Binder design against a bacterial 4Fe-4S dicluster domain-containing protein

Target sequence: MERRGKYYSSLLNYSIFKGRTNVSLDFSDIHFRYRKALTANSKVCTGCRTCEVVCSSYHGGVINLEQSRVHIRANPLKGSFNPTVCHQCSDAPCYFACPVSAINIEKEFGTVQINEPECTGCGVCIEACPFKVIRLRREANKAFKCDFCHGNPECVQWCPVNALGVAEFGGAR

Starting binder sequence: GPEDYRRRMQGAMELAELINSTDKLYMLYYINGQITRSFNALEDPSEEDRETYYMLRRVVERRVNEVRQQ

Predicted structure:
């Protein structure tokens, strides 16, 4: 049972701006959007960074680990490695934070994608992301993030130990 | 007119109160997104619309910072 009577259970409408434009809030559906997303198993990851190599090569045409959209983070206390990936969140903080509405939900897979031509490079989405997987391409002044390789993630295909995978979340399709 | 202006200011104040009582970051970003999309849908925003939008953005940013520090 959820929080219905306080902040999250109803459609709220506010008349803020001139004309017929309202600010409408509907918290009841925010958690159930269908999506595919990457999964990561840090217990299996060897830290080989193949995922970073293929991700940067696929998107940028050259190997550049700074331009990867997946990031291997070492845990020095345990000597282990954590693949940090975009979760394609249904309540996507980056999508809602963008002041120019440059971030969109792709319809087929439910993935959250940045429209780079519309991006101004302001960095708000980077700060909003709880997984810190959005970065700024400084030369172009554009934010970039995982786009699920338009349905066929290279990082999953090339991981030699299957530490990366794909899962479906949310409601019925 | 003056009544329509008061209604919009009351709406903005009520939304600011909701923001200030919201304890979850994802809800704050959702609220911000709906405000932003409503503002960006305006074809010819007035100076009042711009001032209200920027005021609400500052309220959200302040509240986000407060929640992060808890």
């Amino acid at each position: 049972m959820e929080r219905r009577g306080k902040y999250y259970s109803s459609l709220l409408n506010y008349s803020i701006f001139k004309g017929r434009t309202n600010v409408s809030l509907d918290f009841s559906d925010i958690h159930f959007r269908y999506r595919k997303a990457l999964t990561a198993n840090s217990k299996v990851c060897t830290g080989c960074r193949t995922c970073e190599v293929v991700c940067s090569s696929y998107h940028g045409g050259v190997i550049n680990l700074e331009q990867s959209r997946v990031h291997i983070r070492a845990n020095p206390l345990k000597g282990s490695f954590n693949p940090t990936v975009c979760h394609q969140c249904s309540d996507a903080p980056c999508y809602f934070a963008c002041p120019v509405s440059a971030i969109n939900i792709e319809k087929e897979f439910g993935t959250v994608q940045i429209n780079e031509p519309e991006c101004t490079g302001c960095g708000v989405c980077i700060e909003a992301c709880p997984f810190k997987v959005i970065r700024l391409r400084r030369e172009a002044n554009k934010a970039f993030k995982c786009d699920f390789c338009h349905g066929n993630p290279e990082c999953v295909q090339w991981c030699p130990v299957n530490a990366l995978g794909v899962a479906e979340f949310g409601g019925a399709r | 007119g003056p009544e329509d202006y008061r209604r919009r200011m009351q709406g903005a104040m009520e939304l600011a109160e909701l923001i200030n009582s919201t304890d979850k970051l994802y809800m704050l970003y959702y609220i911000n997104g709906q405000i932003t999309r409503s503002f960006n849908a305006l074809e010819d925003p007035s100076e009042e619309d711009r001032e209200t939008y920027y005021m609400l953005r500052r309220v959200v940013e302040r509240r986000v910072n407060e929640v992060r520090q808890q």

All structures and binding changes described here come from computation, and none has been measured.

1. Problem: What does Ser46Asn, in the loop between the binder's second and third helices, do to the starting design? Solution: Computed binding goes down, so the starting design remains the parent. Ser46 only grazes target Lys18, and with Asn the model cannot place the binder reliably. So light a contact does not explain the loss, though the loop's own shape may depend on the serine.

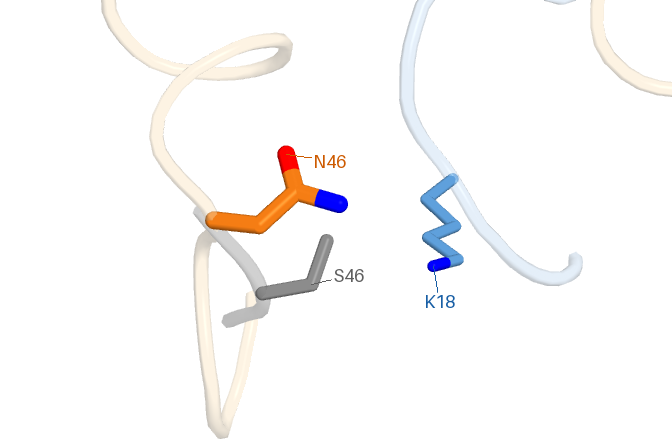
Ser46Asn beside target Lys18, with the old side chain in gray, the new one in orange and target residues in blue. Dashes in these pictures mark polar contacts in a single prediction; the text follows the consensus of the predictions, so the two can differ.

2. Problem: How does Leu15Gln, in the binder's first helix, compare with the parent? Solution: The variant scores below it in predicted binding and is set aside. Leu15 rests against target Tyr14, whereas the Gln variant has no dependable modelled position on the target. A polar amide is probably a poor substitute for a hydrocarbon side chain against this aromatic ring.

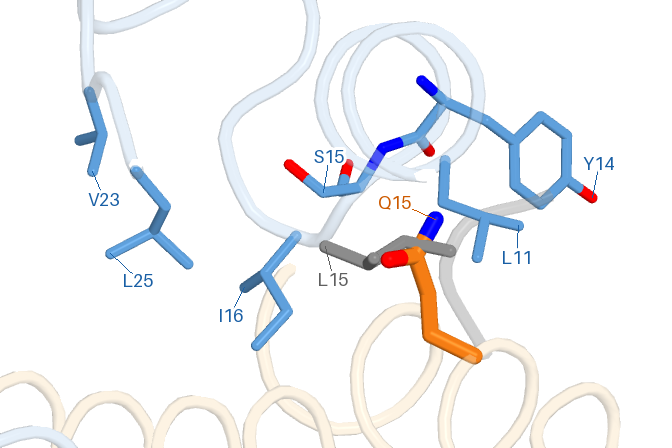
Leu15Gln with nearby target residues, including Tyr14, Ile16 and Val23.

3. Problem: What follows from Val67Leu, near the end of the binder's third helix? Solution: Computed binding goes up, and this variant becomes the parent. Neither Val nor Leu keeps steady contact with the target, so the interface offers no explanation. Leucine generally suits a helix better than the beta-branched valine, and it may help the binder hold its shape.

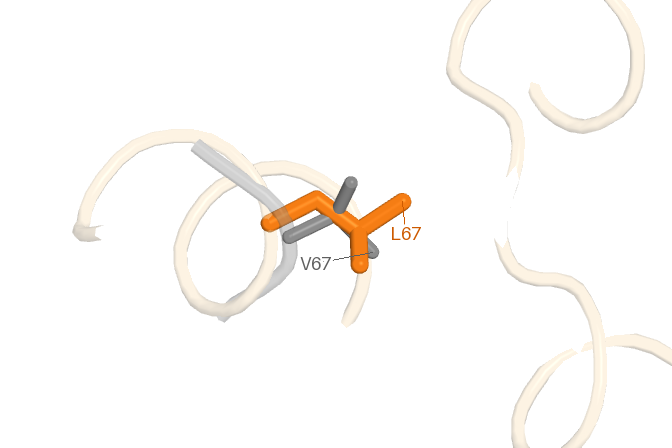
Val67Leu, with no target residue close enough to be drawn.

4. Problem: What happens when Lys24Asp reverses a charge in the loop before the binder's second helix? Solution: The replacement is expected to reduce affinity and is not kept. Lys24 has no lasting target contact, while Asp24 brushes target Arg33 and the binder shifts. Binder Tyr26 leaves target Ile30 and Asp91 to pack against and hydrogen-bond with target Arg35. Binder Tyr29 trades packing on target Pro93 for a hydrogen bond to the target's Ser90 backbone. The new arrangement apparently fails to repay what is given up.

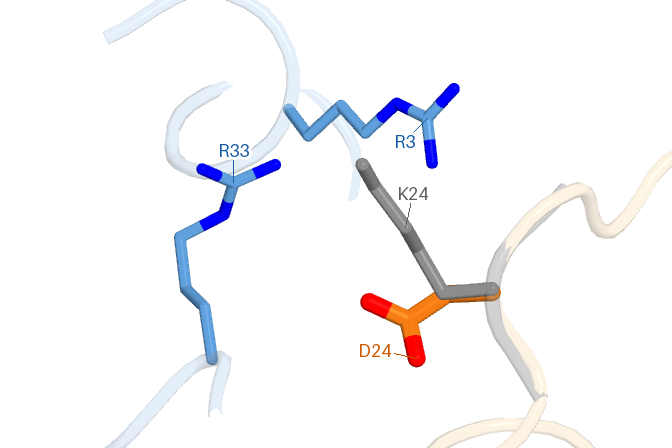
Lys24Asp near target Arg3 and Arg33, with the old binder laid onto the new pose.

5. Problem: How does the design respond to Gly33Lys, in the binder's second helix? Solution: It scores above the parent in predicted binding, and Lys33 is carried forward. Gly33 makes a backbone-to-backbone hydrogen bond with target Phe96. Lys33 instead lies against target Pro99 and hydrogen-bonds to the target's Cys98 backbone and Ser101. Its long carbon chain and terminal amine seem well matched to a proline flanked by hydrogen-bond acceptors.

Other changes may contribute. Binder Leu15 gains target Val23, and the binder's Ser21 backbone bonds to target Lys6. Binder Tyr26 moves from target Ile30 and Asp91 to target Pro93, which binder Tyr29 releases.

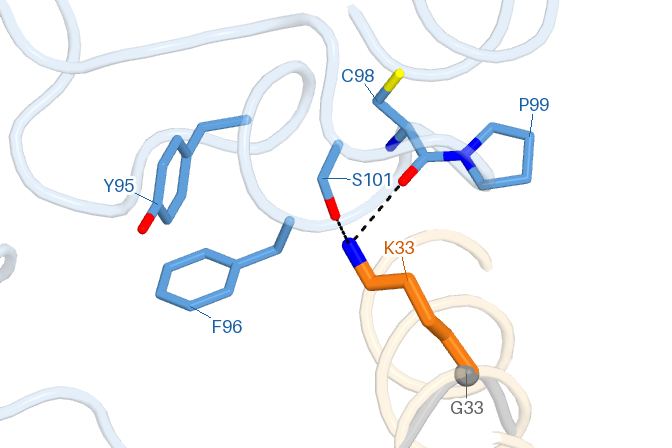
Gly33Lys among target Phe96, Cys98, Pro99 and Ser101, with the old binder laid onto the new pose.

6. Problem: What is the effect of Leu15Lys, in the binder's first helix? Solution: Computed binding goes down sharply, and Leu15 stays. In this parent, the leucine nestles among target Tyr14, Ile16 and Val23. With Lys, no trustworthy complex emerges. Together with the Gln variant, this suggests that the hydrophobic patch wants a nonpolar partner, since burying an amide or a charge costs favorable interactions with water.

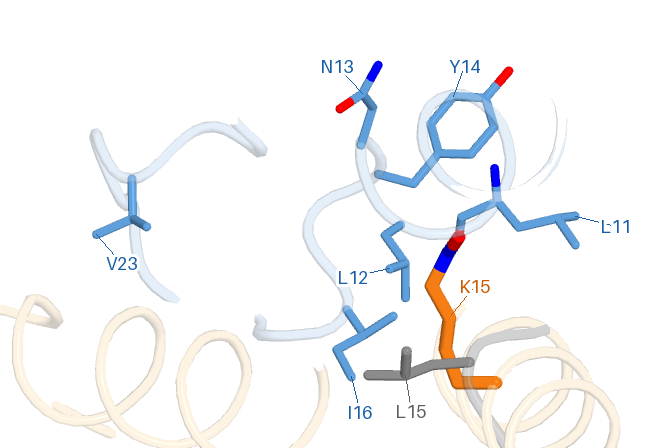
Leu15Lys with surrounding target residues, including Tyr14, Ile16 and Val23.

7. Problem: How does Arg68Asn, near the binder's C-terminus, fare? Solution: The variant scores far below the parent in predicted binding and is dropped. Arg68 makes only glancing contact with target Glu127, and Asn68 makes no steady contact at all. The bond from the binder's Ser21 backbone to target Lys6 also disappears. Losing a long, positive side chain near a glutamate may remove useful attraction, although the contacts alone hardly account for so large a fall.

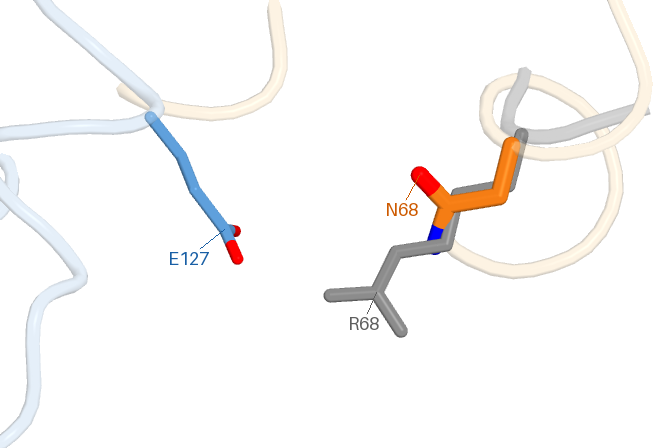
Arg68Asn beside target Glu127.

8. Problem: What does Pro45Tyr do in the loop leading to the binder's third helix? Solution: It is expected to reduce affinity greatly, so the parent is unchanged. Neither residue touches the target consistently, leaving the result unexplained by contacts. Proline restricts the backbone, and one possibility is that it holds this loop in a useful shape.

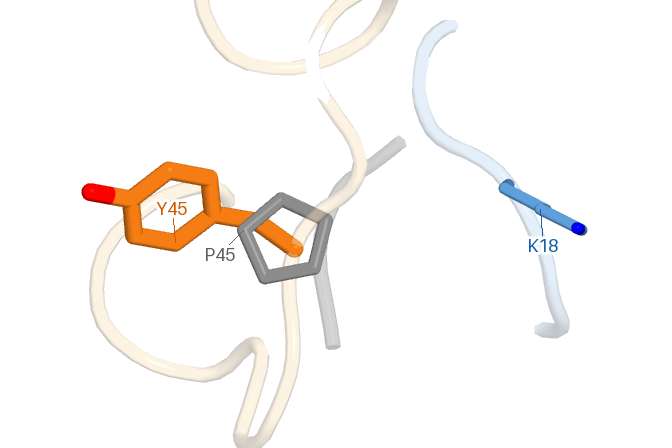
Pro45Tyr near target Lys18.

9. Problem: Where does Ile35Lys, in the binder's second helix, leave the design? Solution: Computed binding goes down steeply, and Ile35 is retained. The isoleucine sits at the fringe of target Phe17 and Val23, while the Lys variant cannot be placed with confidence. A charge may be unwelcome beside those hydrophobic residues, or it may disturb the packing of the binder's own helices.

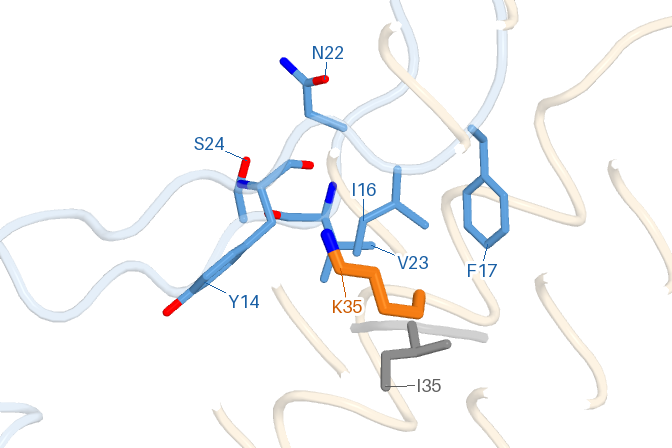
Ile35Lys near target Phe17 and Val23, with the variant laid onto the earlier design's pose.

10. Problem: What comes of Tyr29Asn, in the binder's second helix? Solution: This replacement is expected to reduce affinity and goes no further. Tyr29 packs against target Ala97 and Val124, which the shorter Asn scarcely reaches. Binder Ile35 gains packing on target Val23, but the binder's Ser21 backbone loses its bond to target Lys6. A broad ring probably covers these small nonpolar side chains better than an amide can.

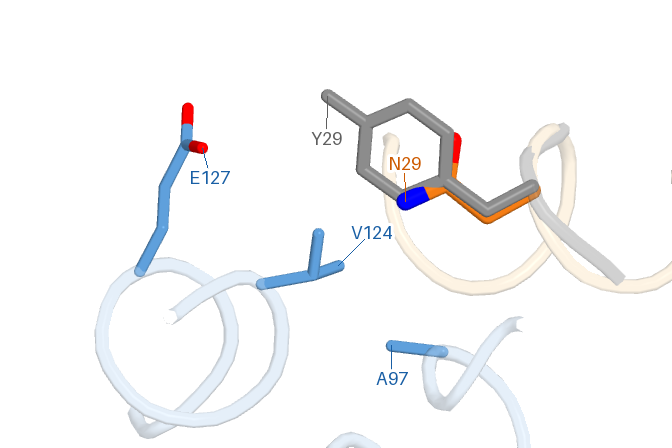
Tyr29Asn with target Ala97, Val124 and Glu127.

11. Problem: How does Asp44Thr, in the loop after the binder's second helix, compare? Solution: Computed binding goes up, and Thr44 joins Leu67 and Lys33 in the parent. Neither Asp nor Thr has a persistent target contact, so the cause is unclear. Removing a negative charge from this acidic stretch of the binder might ease repulsion within the loop.

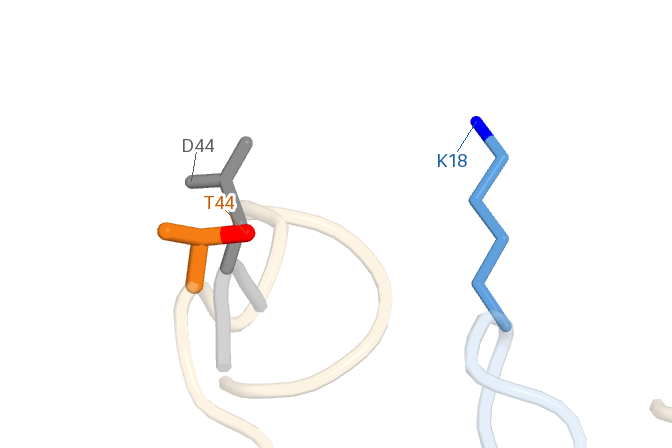
Asp44Thr near target Lys18.

12. Problem: What results from Gly11Asp, in the binder's first helix? Solution: The variant scores below the parent in predicted binding, and Gly11 remains. Glycine lightly touches target Tyr14, Ser15 and Ile16. Asp11 packs on that tyrosine and hydrogen-bonds to the serine's backbone. Binder Ile35 also gains target Val23, and binder Ser38 bonds to target Thr21. However, binder Glu14, Leu15 and Met27 lose their packing on target Tyr14, Ile16 and Tyr7, respectively. The added side chain may crowd a close approach, displacing packing worth more than the new bonds.

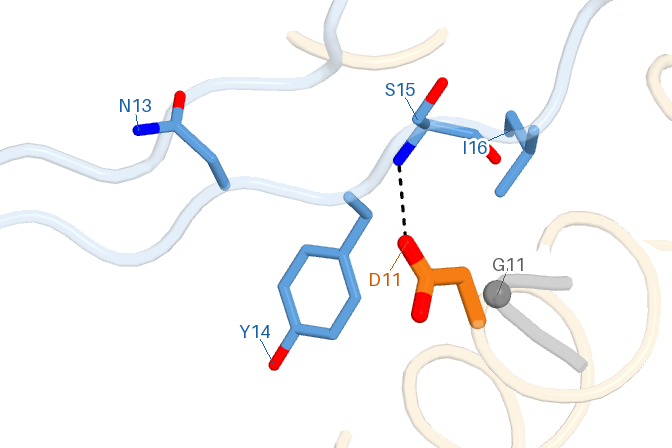
Gly11Asp with target Asn13, Tyr14, Ser15 and Ile16.

13. Problem: What does Gln34Val, in the middle of the binder's second helix, bring? Solution: Computed binding goes down a long way, and the replacement is discarded. Gln34 hydrogen-bonds to the target's Ser24 backbone while packing on target Leu25. Val34 packs on target Val23 and Leu25 but cannot form that bond, and binder Leu15 loses target Ile16. Extra hydrophobic contact apparently does not compensate for leaving a backbone group on this target strand without its partner.

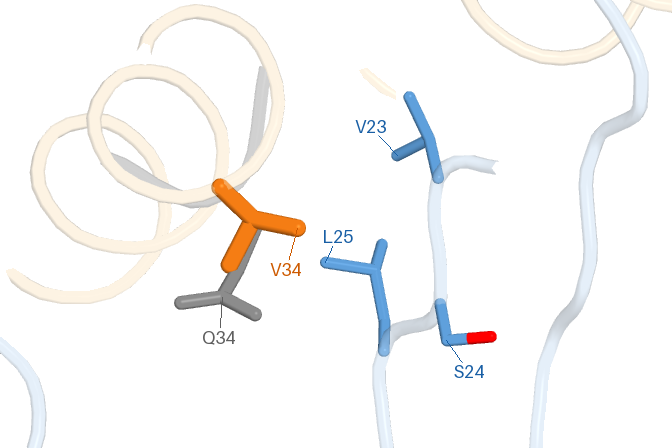
Gln34Val against target Val23, Ser24 and Leu25.

14. Problem: How does Gln34Tyr fare at the same binder position? Solution: It scores far below the parent in predicted binding, so Gln34 stays. Where glutamine bonds to the target's Ser24 backbone and lies against target Leu25, tyrosine yields no reliable binding arrangement. Tyrosine can hydrogen-bond, but its rigid ring puts the hydroxyl at a different reach. Both replacements at this position suggest that glutamine's length and amide together provide the fit.

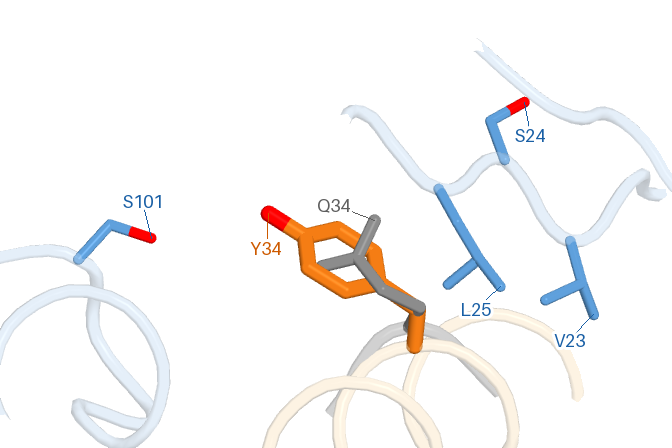
Gln34Tyr with target Val23, Ser24, Leu25 and Ser101.

15. Problem: What is the outcome of Arg7Trp, early in the binder's first helix? Solution: The replacement is expected to reduce affinity substantially and is not adopted. Arg7 hydrogen-bonds to target Ser15, which Trp7 merely skims. Binder Leu18 and Thr22 also lose their hold on target Tyr7, and binder Tyr26 loses target Ala97. A flexible hydrogen-bond donor seems to suit this site better than a bulky ring, whose effects appear to spread across the interface.

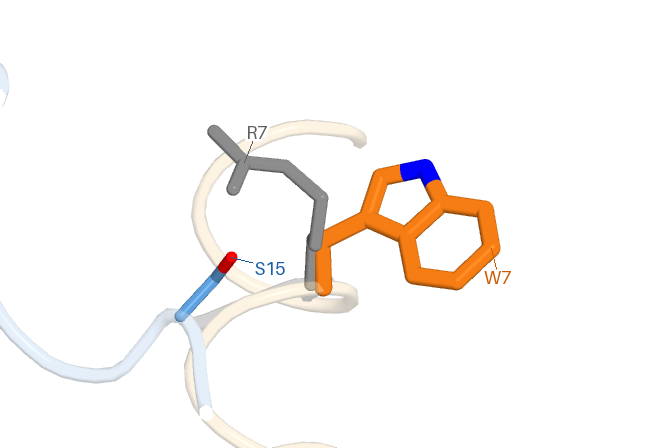
Arg7Trp beside target Ser15.

The best design overall carries Gly33Lys, Asp44Thr and Val67Leu. It scores far above the starting design in predicted binding, and its interface is modelled with confidence.

Final binder sequence: GPEDYRRRMQGAMELAELINSTDKLYMLYYINKQITRSFNALETPSEEDRETYYMLRRVVERRVNELRQQ

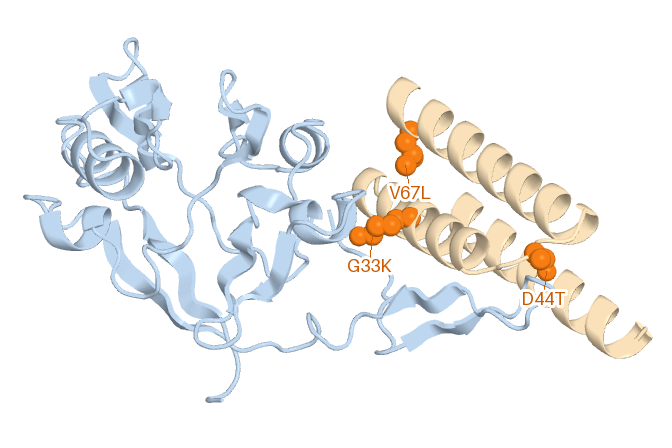
The final complex, with the target in pale blue, the binder in pale orange and the side chains that differ from the start as orange spheres.

For this target, the predictions favor hydrophobic packing combined with well-placed hydrogen bonds. Binder position 15 wants a nonpolar side chain such as Leu against target Tyr14, Ile16 and Val23, and position 29 a broad ring over target Ala97 and Val124. In the final model, binder Tyr26, Met27 and Tyr30 meet target Phe96, while binder Ser38, Phe39, Leu42, Asp49, Thr52 and Tyr53 surround target Phe17. Those positions were not varied, so their preferences remain untested.

The favored polar side chains on the binder are long ones: Gln34 for the target's Ser24 backbone, Lys33 for target Cys98, Pro99 and Ser101, Arg7 for target Ser15, and Arg68, which ends in a salt bridge with target Glu127.

The predictions argue against polar replacements for binder Leu15, Lys in place of Ile35, Asp at positions 11 and 24, and trading away the hydrogen bonds of Gln34 or Arg7. They also favor Thr44, Pro45, Ser46 and Leu67 in the binder, although these make little or no contact with the target.